Mutations in a minibinder against phosphoglycolate phosphatase

The target is phosphoglycolate phosphatase from Verrucomicrobiota.

Target sequence: MDDHTTRHPIHYQSRRTKQHRQRVGDRLPSLNFILRQMIRNVILDWSGTLANDLAAVLEATNLIFTEYGRDPLSLEDFRTHFRLPFSEFYADLLPEAEAEGLEALYERFFLGLNDKVDLLPGALDFLIFCRNTGRRTFLLSTIKTSHFERQAQRLGVRDYFEVAYTEIMDKREKIREILKTHELDPKETMFVGDMIHDIETARHGGVLDVAVLTGFDTIEKLMPSKPTIIAVDIASIQKML

Starting binder sequence: MIVIIPLGKGYNVIFDYERPEEELKEIVKEAIEDYRENSDEENKEEIVKEFLKLFELFLKAKRKLQ

Predicted starting complex, target first:
């Protein structure tokens, strides 16, 4: 019986000099060409994609839990239950809390944690690379504007974003406006994020959906949404451009 | 669905998630052999161990989808 899988062999080969090598496993020899040639615009999430703020968000959350007499969440429990919008997360785990009070407490508790947020490995290099290769970069995030501006200014990356869209509670409802306002061709645009909501947002805009594993959603949550590309981190995405 | 897992600073292992698990294991085996032969990183075995841990996470997630 003919082995049709051998007609589509997964192959692995070095493509470049010793300093920069990629191994392409499947019949995707043109993936680098497609991304490198086609992707001119990058829309980025902040938290968990460029910013290493999972620990700070967890700490602020646990200060709120302590305020209500609850035991703190482990990181594993937090990632299991966390979802956007924040109101749904709290409605599940802290139903006794009033929504207005939660926002005020979070803002207060997070104020002292903003300065503990660092960039994820590879985030700065990615932003520099996009600028150096003429790719336009935009932020689309639920993060409060004051928190983002404080973090991004301190980390020296604010000016890499052509426009930063912050406090966007449902990114799916915003992405088409962004594409139109900035004249971004969806076929030349990718959205990189760490949550299912980001994959859904990319699809609403008809842009390439790219998930990273550095943030809030686990691989188990992301895989069922079948992202077009899953990469371990943003540095891995850069290598494809 | 395309999966991208780094193997050291200069290597990406890229595969179609839909491939049978045994084929993915062969891709990974060949990639690790090439990495060991051609990389000049000092901590290669730690890097391979971390790569395999990530690869196993992908395999576990793949099994749950099926």
């Amino acid at each position: 019986m003919d082995d049709h899988t051998t007609r589509h062999p997964i192959h692995y080969q070095s493509r470049r000099t010793k300093q920069h090598r990629q191994r392409v496993g499947d019949r995707l020899p043109s993936l680098n060409f497609i991304l490198r040639q086609m992707i001119r615009n990058v829309i980025l999430d902040w938290s968990g994609t460029l910013a290493n703020d999972l620990a700070a968000v967890l700490e602020a959350t646990n200060l709120i839990f302590t305020e209500y007499g609850r035991d703190p969440l482990s990181l594993e429990d937090f990632r299991t239950h966390f979802r956007l919008p924040f109101s749904e997360f709290y409605a599940d785990l802290l139903p006794e809390a009033e929504a207005e009070g939660l926002e005020a407490l979070y803002e207060r508790f997070f104020l002292g944690l903003n300065d503990k947020v660092d960039l994820l490995p590879g985030a700065l290099d990615f932003l520099i690379f996009c600028r150096n290769t003429g790719r336009r970069t935009f932020l689309l995030s639920t993060i409060k504007t004051s928190h983002f501006e404080r973090q991004a200014q301190r980390l020296g990356v604010r000016d890499y974003f052509e426009v930063a869209y912050t406090e966007i509670m449902d990114k799916r409802e915003k992405i088409r406006e962004i594409l139109k306002t900035h004249e971004l061709d969806p076929k030349e645009t990718m959205f990189v994020g760490d949550m299912i909501h980001d994959i859904e947002t990319a699809r609403h805009g008809g842009v390439l959906d790219v998930a990273v594993l550095t943030g809030f959603d686990t691989i188990e949550k992301l895989m069922p949404s079948k992202p077009t590309i899953i990469a371990v981190d943003i540095a891995s995405i850069q290598k494809m451009l | 669905m395309i999966v991208i897992i780094p193997l050291g600073k200069g290597y990406n292992v890229i595969f179609d998630y839909e491939r049978p698990e045994e084929e993915l294991k062969e891709i990974v085996k060949e990639a690790i052999e090439d990495y060991r032969e051609n990389s000049d990183e000092e901590n290669k075995e730690e890097i391979v161990k971390e790569f395999l841990k990530l690869f196993e996470l992908f395999l576990k997630a793949k099994r749950k989808l099926q």

Every structure and outcome here comes from computational prediction, not from measurement.

Binder P6, in the first strand, rests against target V232. Does the mutation P6K affect binding?

Result: It seems to, as predicted binding weakens sharply. Lysine forms a salt bridge with target D233, but the binder shifts and loses packing against target V232. Proline's compact, nonpolar ring probably fits better. The starting design remains the template, the best so far.

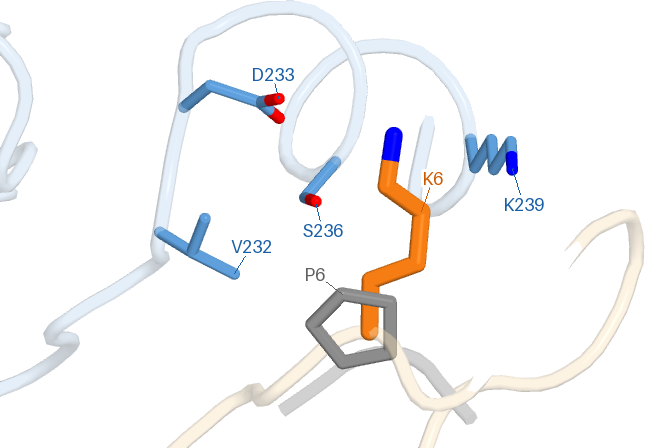
P6K beside target V232 and D233, with the old side chain gray, the new one orange and target residues blue. Each close-up shows one of several predicted models, with close polar atoms joined by dashes; the discussion ignores those that don't recur across predictions.

Binder I14, in the second strand, touches target V24 and M240 and pairs its backbone with target R23 and G25. Could I14S boost binding?

Result: No, predicted binding stays level. Serine only grazes target D26 and R27. Binder L57 now meets target I219, which may offset the losses.

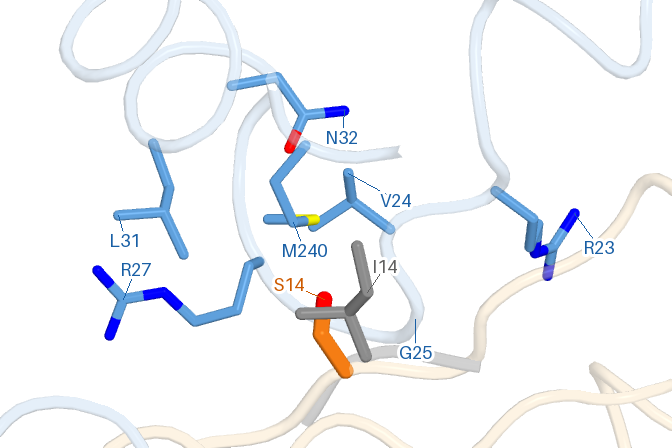
I14S with target R23, V24, G25 and M240.

In the same strand, binder Y11 lies against target R21. Which way does affinity move with Y11G?

Result: Upward, in the prediction. Glycine's backbone hydrogen-bonds to target K239, perhaps because it can adopt a shape that tyrosine resists. Y11G joins the template.

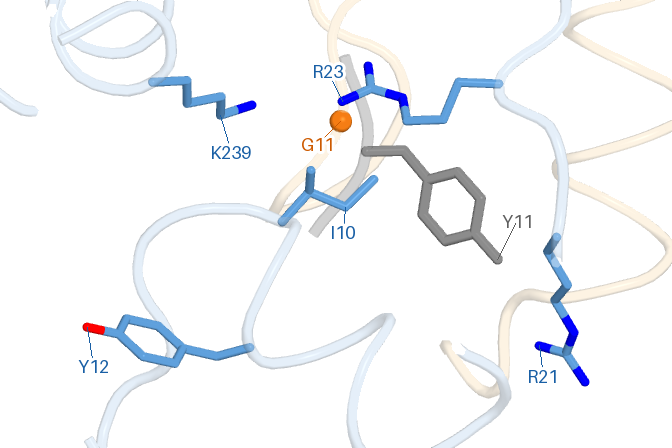
Y11G with target R21 and K239.

Binder F58, in the second helix, nestles among target L213, I219, M223 and I230. Would F58L make binding worse or better?

Result: Much worse, as modelled. Leucine reaches only target I219 and M223, and the binder moves, losing hydrogen bonds to target K239. This hydrophobic patch seems to prefer the larger, aromatic side chain.

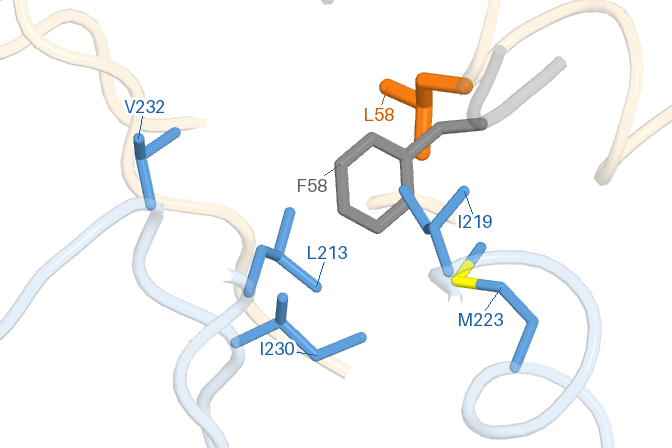
F58L with target L213, I219, M223 and I230.

Binder E30, in the first helix, has no lasting contact with the target. Does E30D affect binding?

Result: Not in the prediction. The shorter acid also finds no steady partner, which likely explains the indifference.

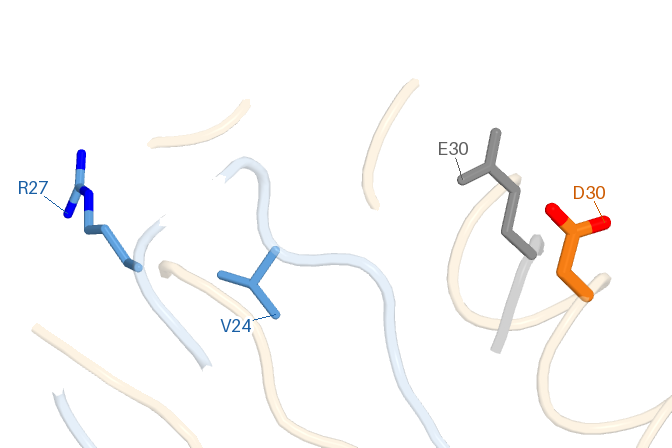
E30D with target V24 and R27.

In the template's second helix, L57 touches target I219. Could L57R strengthen binding?

Result: No, binding is expected to stay level. Arginine keeps that contact and adds a salt bridge to target E220, but binder G8, K9 and G11 lose their backbone hydrogen bonds to target K239. Gain and loss may cancel.

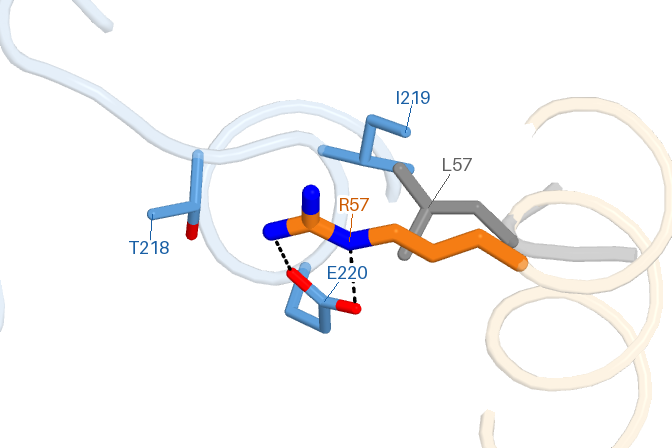
L57R with target I219 and E220.

Binder N38, in the first helix, just brushes target T17. Where does affinity go with N38Q?

Result: Computed affinity stays put. The binder shifts and glutamine skims target Y12, so neither amide seems to contribute much.

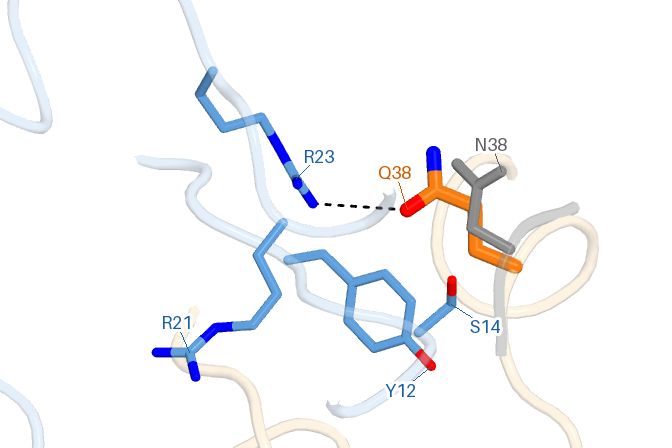
N38Q with target Y12 and S14.

This round returns to binder P6 and its contact with target V232. Would P6Q help or hurt?

Result: It hurts predicted binding. Glutamine makes only glancing contacts, binder I5 leaves target V232, and binder G8 and K9 release target K239. As with lysine, losing proline's shape and backbone restraint may unsettle this stretch.

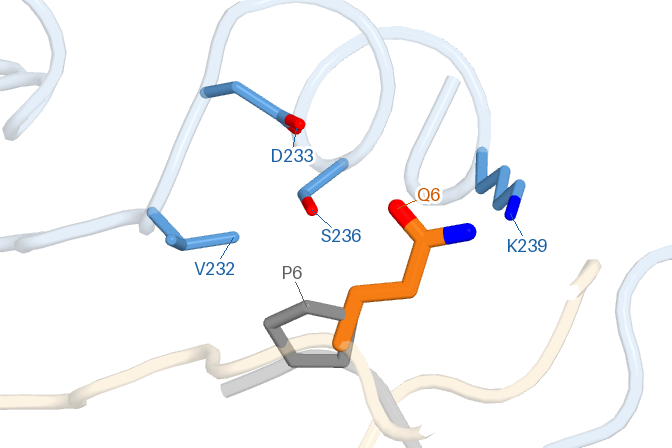
P6Q with target V232, D233, S236 and K239.

Binder Y17, in a loop, leans on target M223. Does Y17E change binding?

Result: It seems to, as predicted binding improves. Glutamate hardly reaches target M223, while binder A61 gains contact with target E220 and M223, and binder F58 loses target L213 and I230. This trade does not clearly explain the improvement. Y17E joins the template.

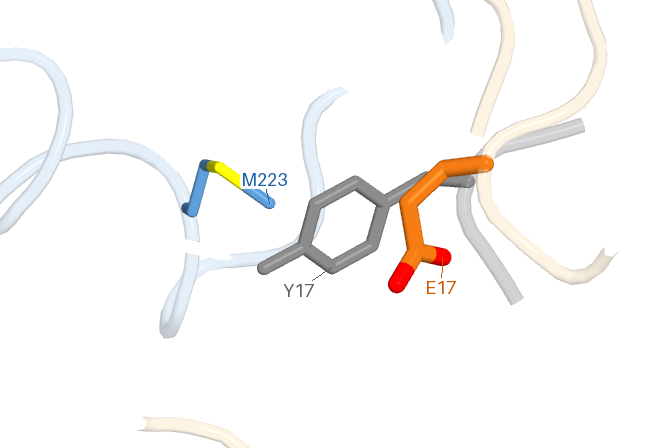
Y17E with target M223.

Binder I4, in the first strand, fits against target I229, A231 and M240 and pairs its backbone with target I230 and V232. Could I4M boost binding?

Result: No, predicted binding falls steeply. Methionine keeps those contacts and binder N12 gains a hydrogen bond to target S236, but binder G8, K9 and G11 let go of target K239. Beta-branched isoleucine may brace the strand better than flexible methionine.

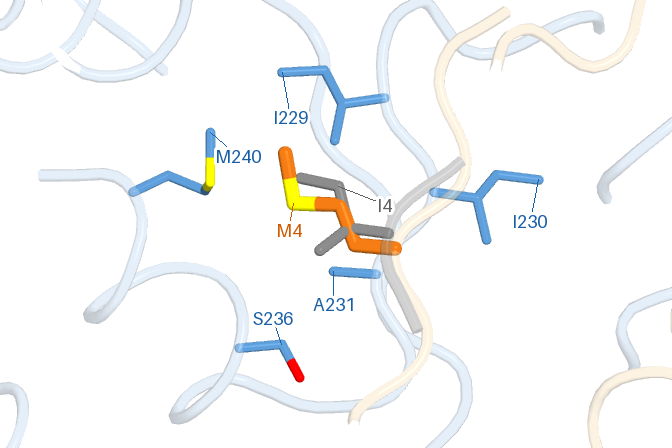
I4M with target I229, A231 and M240.

Binder E30 still has no steady partner on the target. Which way does affinity move with the charge reversal E30K?

Result: Essentially nowhere, in the prediction. Lysine is equally unengaged, suggesting that charge here matters little to the interface.

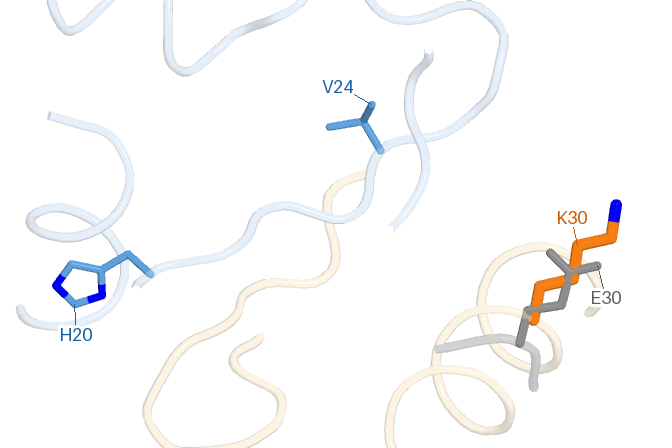
E30K with target H20 and V24.

In the template's first helix, I27 also lacks a stable target contact. Would I27R make binding worse or better?

Result: Far worse, as computed. The new arginine sits near the target's own R27, and the binder shifts. Repulsion between the positive charges is a likely cause.

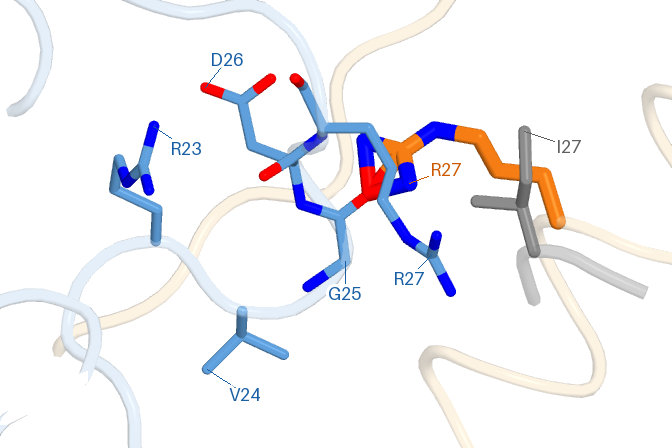
Binder I27R with target G25, D26 and R27.

Next door, binder V28 does not consistently touch the target either. Does V28A affect binding?

Result: It seems to, as modelled binding strengthens. Alanine makes no steady contact itself, but the binder resettles and its K64 packs against target E220, forming a salt bridge. The smaller side chain may act indirectly, by changing how the helices sit. V28A joins the template.

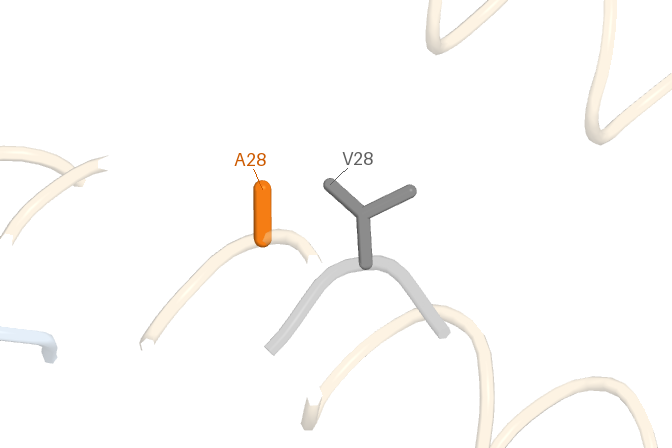
V28A, with no target residue near enough to draw.

Binder N12, in the second strand, touches target S236 and K239 and hydrogen-bonds to that serine's backbone. Could N12H improve binding?

Result: No, predicted binding drops. Histidine lies against target K239 and M240 but loses the hydrogen bond, and binder I2 leaves target L31. The ring probably cannot place a donor where the amide does.

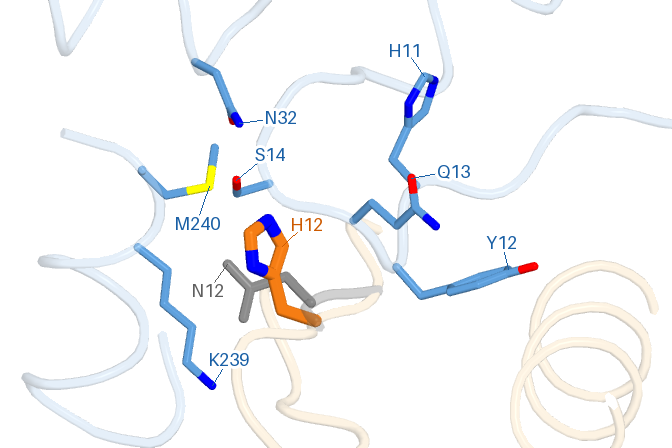
N12H with target K239 and M240, the old binder overlaid on the new pose.

Binder L54, in the second helix, contacts target V232. Where does affinity go with L54M?

Result: It is expected to hold steady. Methionine keeps the contact, so either nonpolar side chain appears to serve.

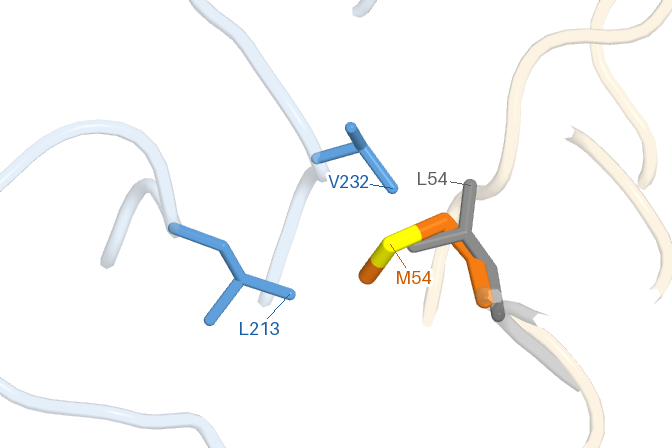
L54M with target L213 and V232.

Binder G8, in the first strand, hydrogen-bonds through its backbone to target K239. Would G8E help or hurt?

Result: It hurts modelled binding. Glutamate scarcely meets target K239, and the neighbouring bonds from binder K9 and G11 disappear too. This stretch may depend on glycine's small size and backbone freedom.

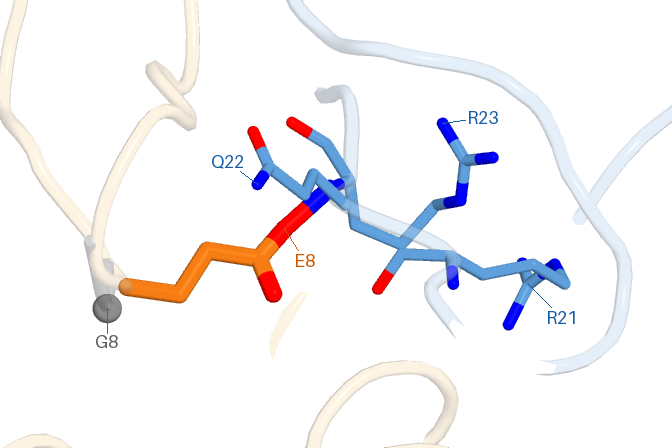
G8E with target R21, Q22 and R23.

Consider again binder N12, touching target K239 and bonded to the backbone of target S236. Does N12Q affect binding?

Result: It doesn't appear to, in the prediction. Glutamine preserves those contacts and adds a hydrogen bond to target S236. Set beside histidine, this suggests that the amide matters more than side-chain length. The template keeps asparagine.

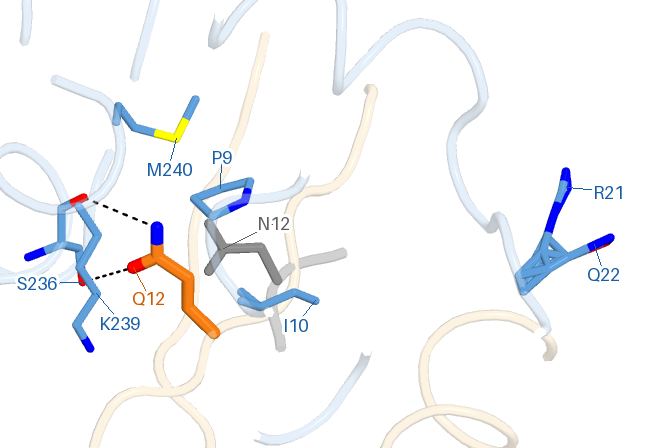
N12Q with target S236 and K239.

The best design in the series carries Y11G+Y17E+V28A and is predicted to bind far better than the start, with a confidently modelled interface.

Final binder sequence: MIVIIPLGKGGNVIFDEERPEEELKEIAKEAIEDYRENSDEENKEEIVKEFLKLFELFLKAKRKLQ

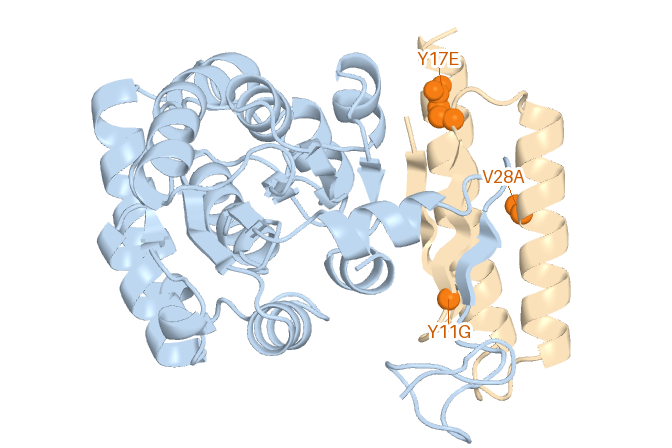
The final complex, with the target pale blue, the binder pale orange and side chains that differ from the start as orange spheres.

So what does this target want from a binder? The predictions favor a first strand whose I2 and I4 pair with the backbone of target T228, I230 and V232, with isoleucine kept at binder position 4 and proline at 6. They favor glycines at binder positions 8 and 11, whose backbones meet target K239, and an amide at 12 for target S236.

On the binder's second helix, they favor phenylalanine at 58 against target I219 and M223, accept leucine or methionine at 54, and place K64 against target E220. Glutamate at binder position 17 and alanine at 28 are also preferred, probably for indirect reasons, while 14, 30, 38 and 57 tolerate the substitutions tried.

In the binder, the predictions argue against methionine at 4, long polar side chains at 6, glutamate at 8, histidine at 12, leucine at 58, and a positive charge at 27, close to the target's R27.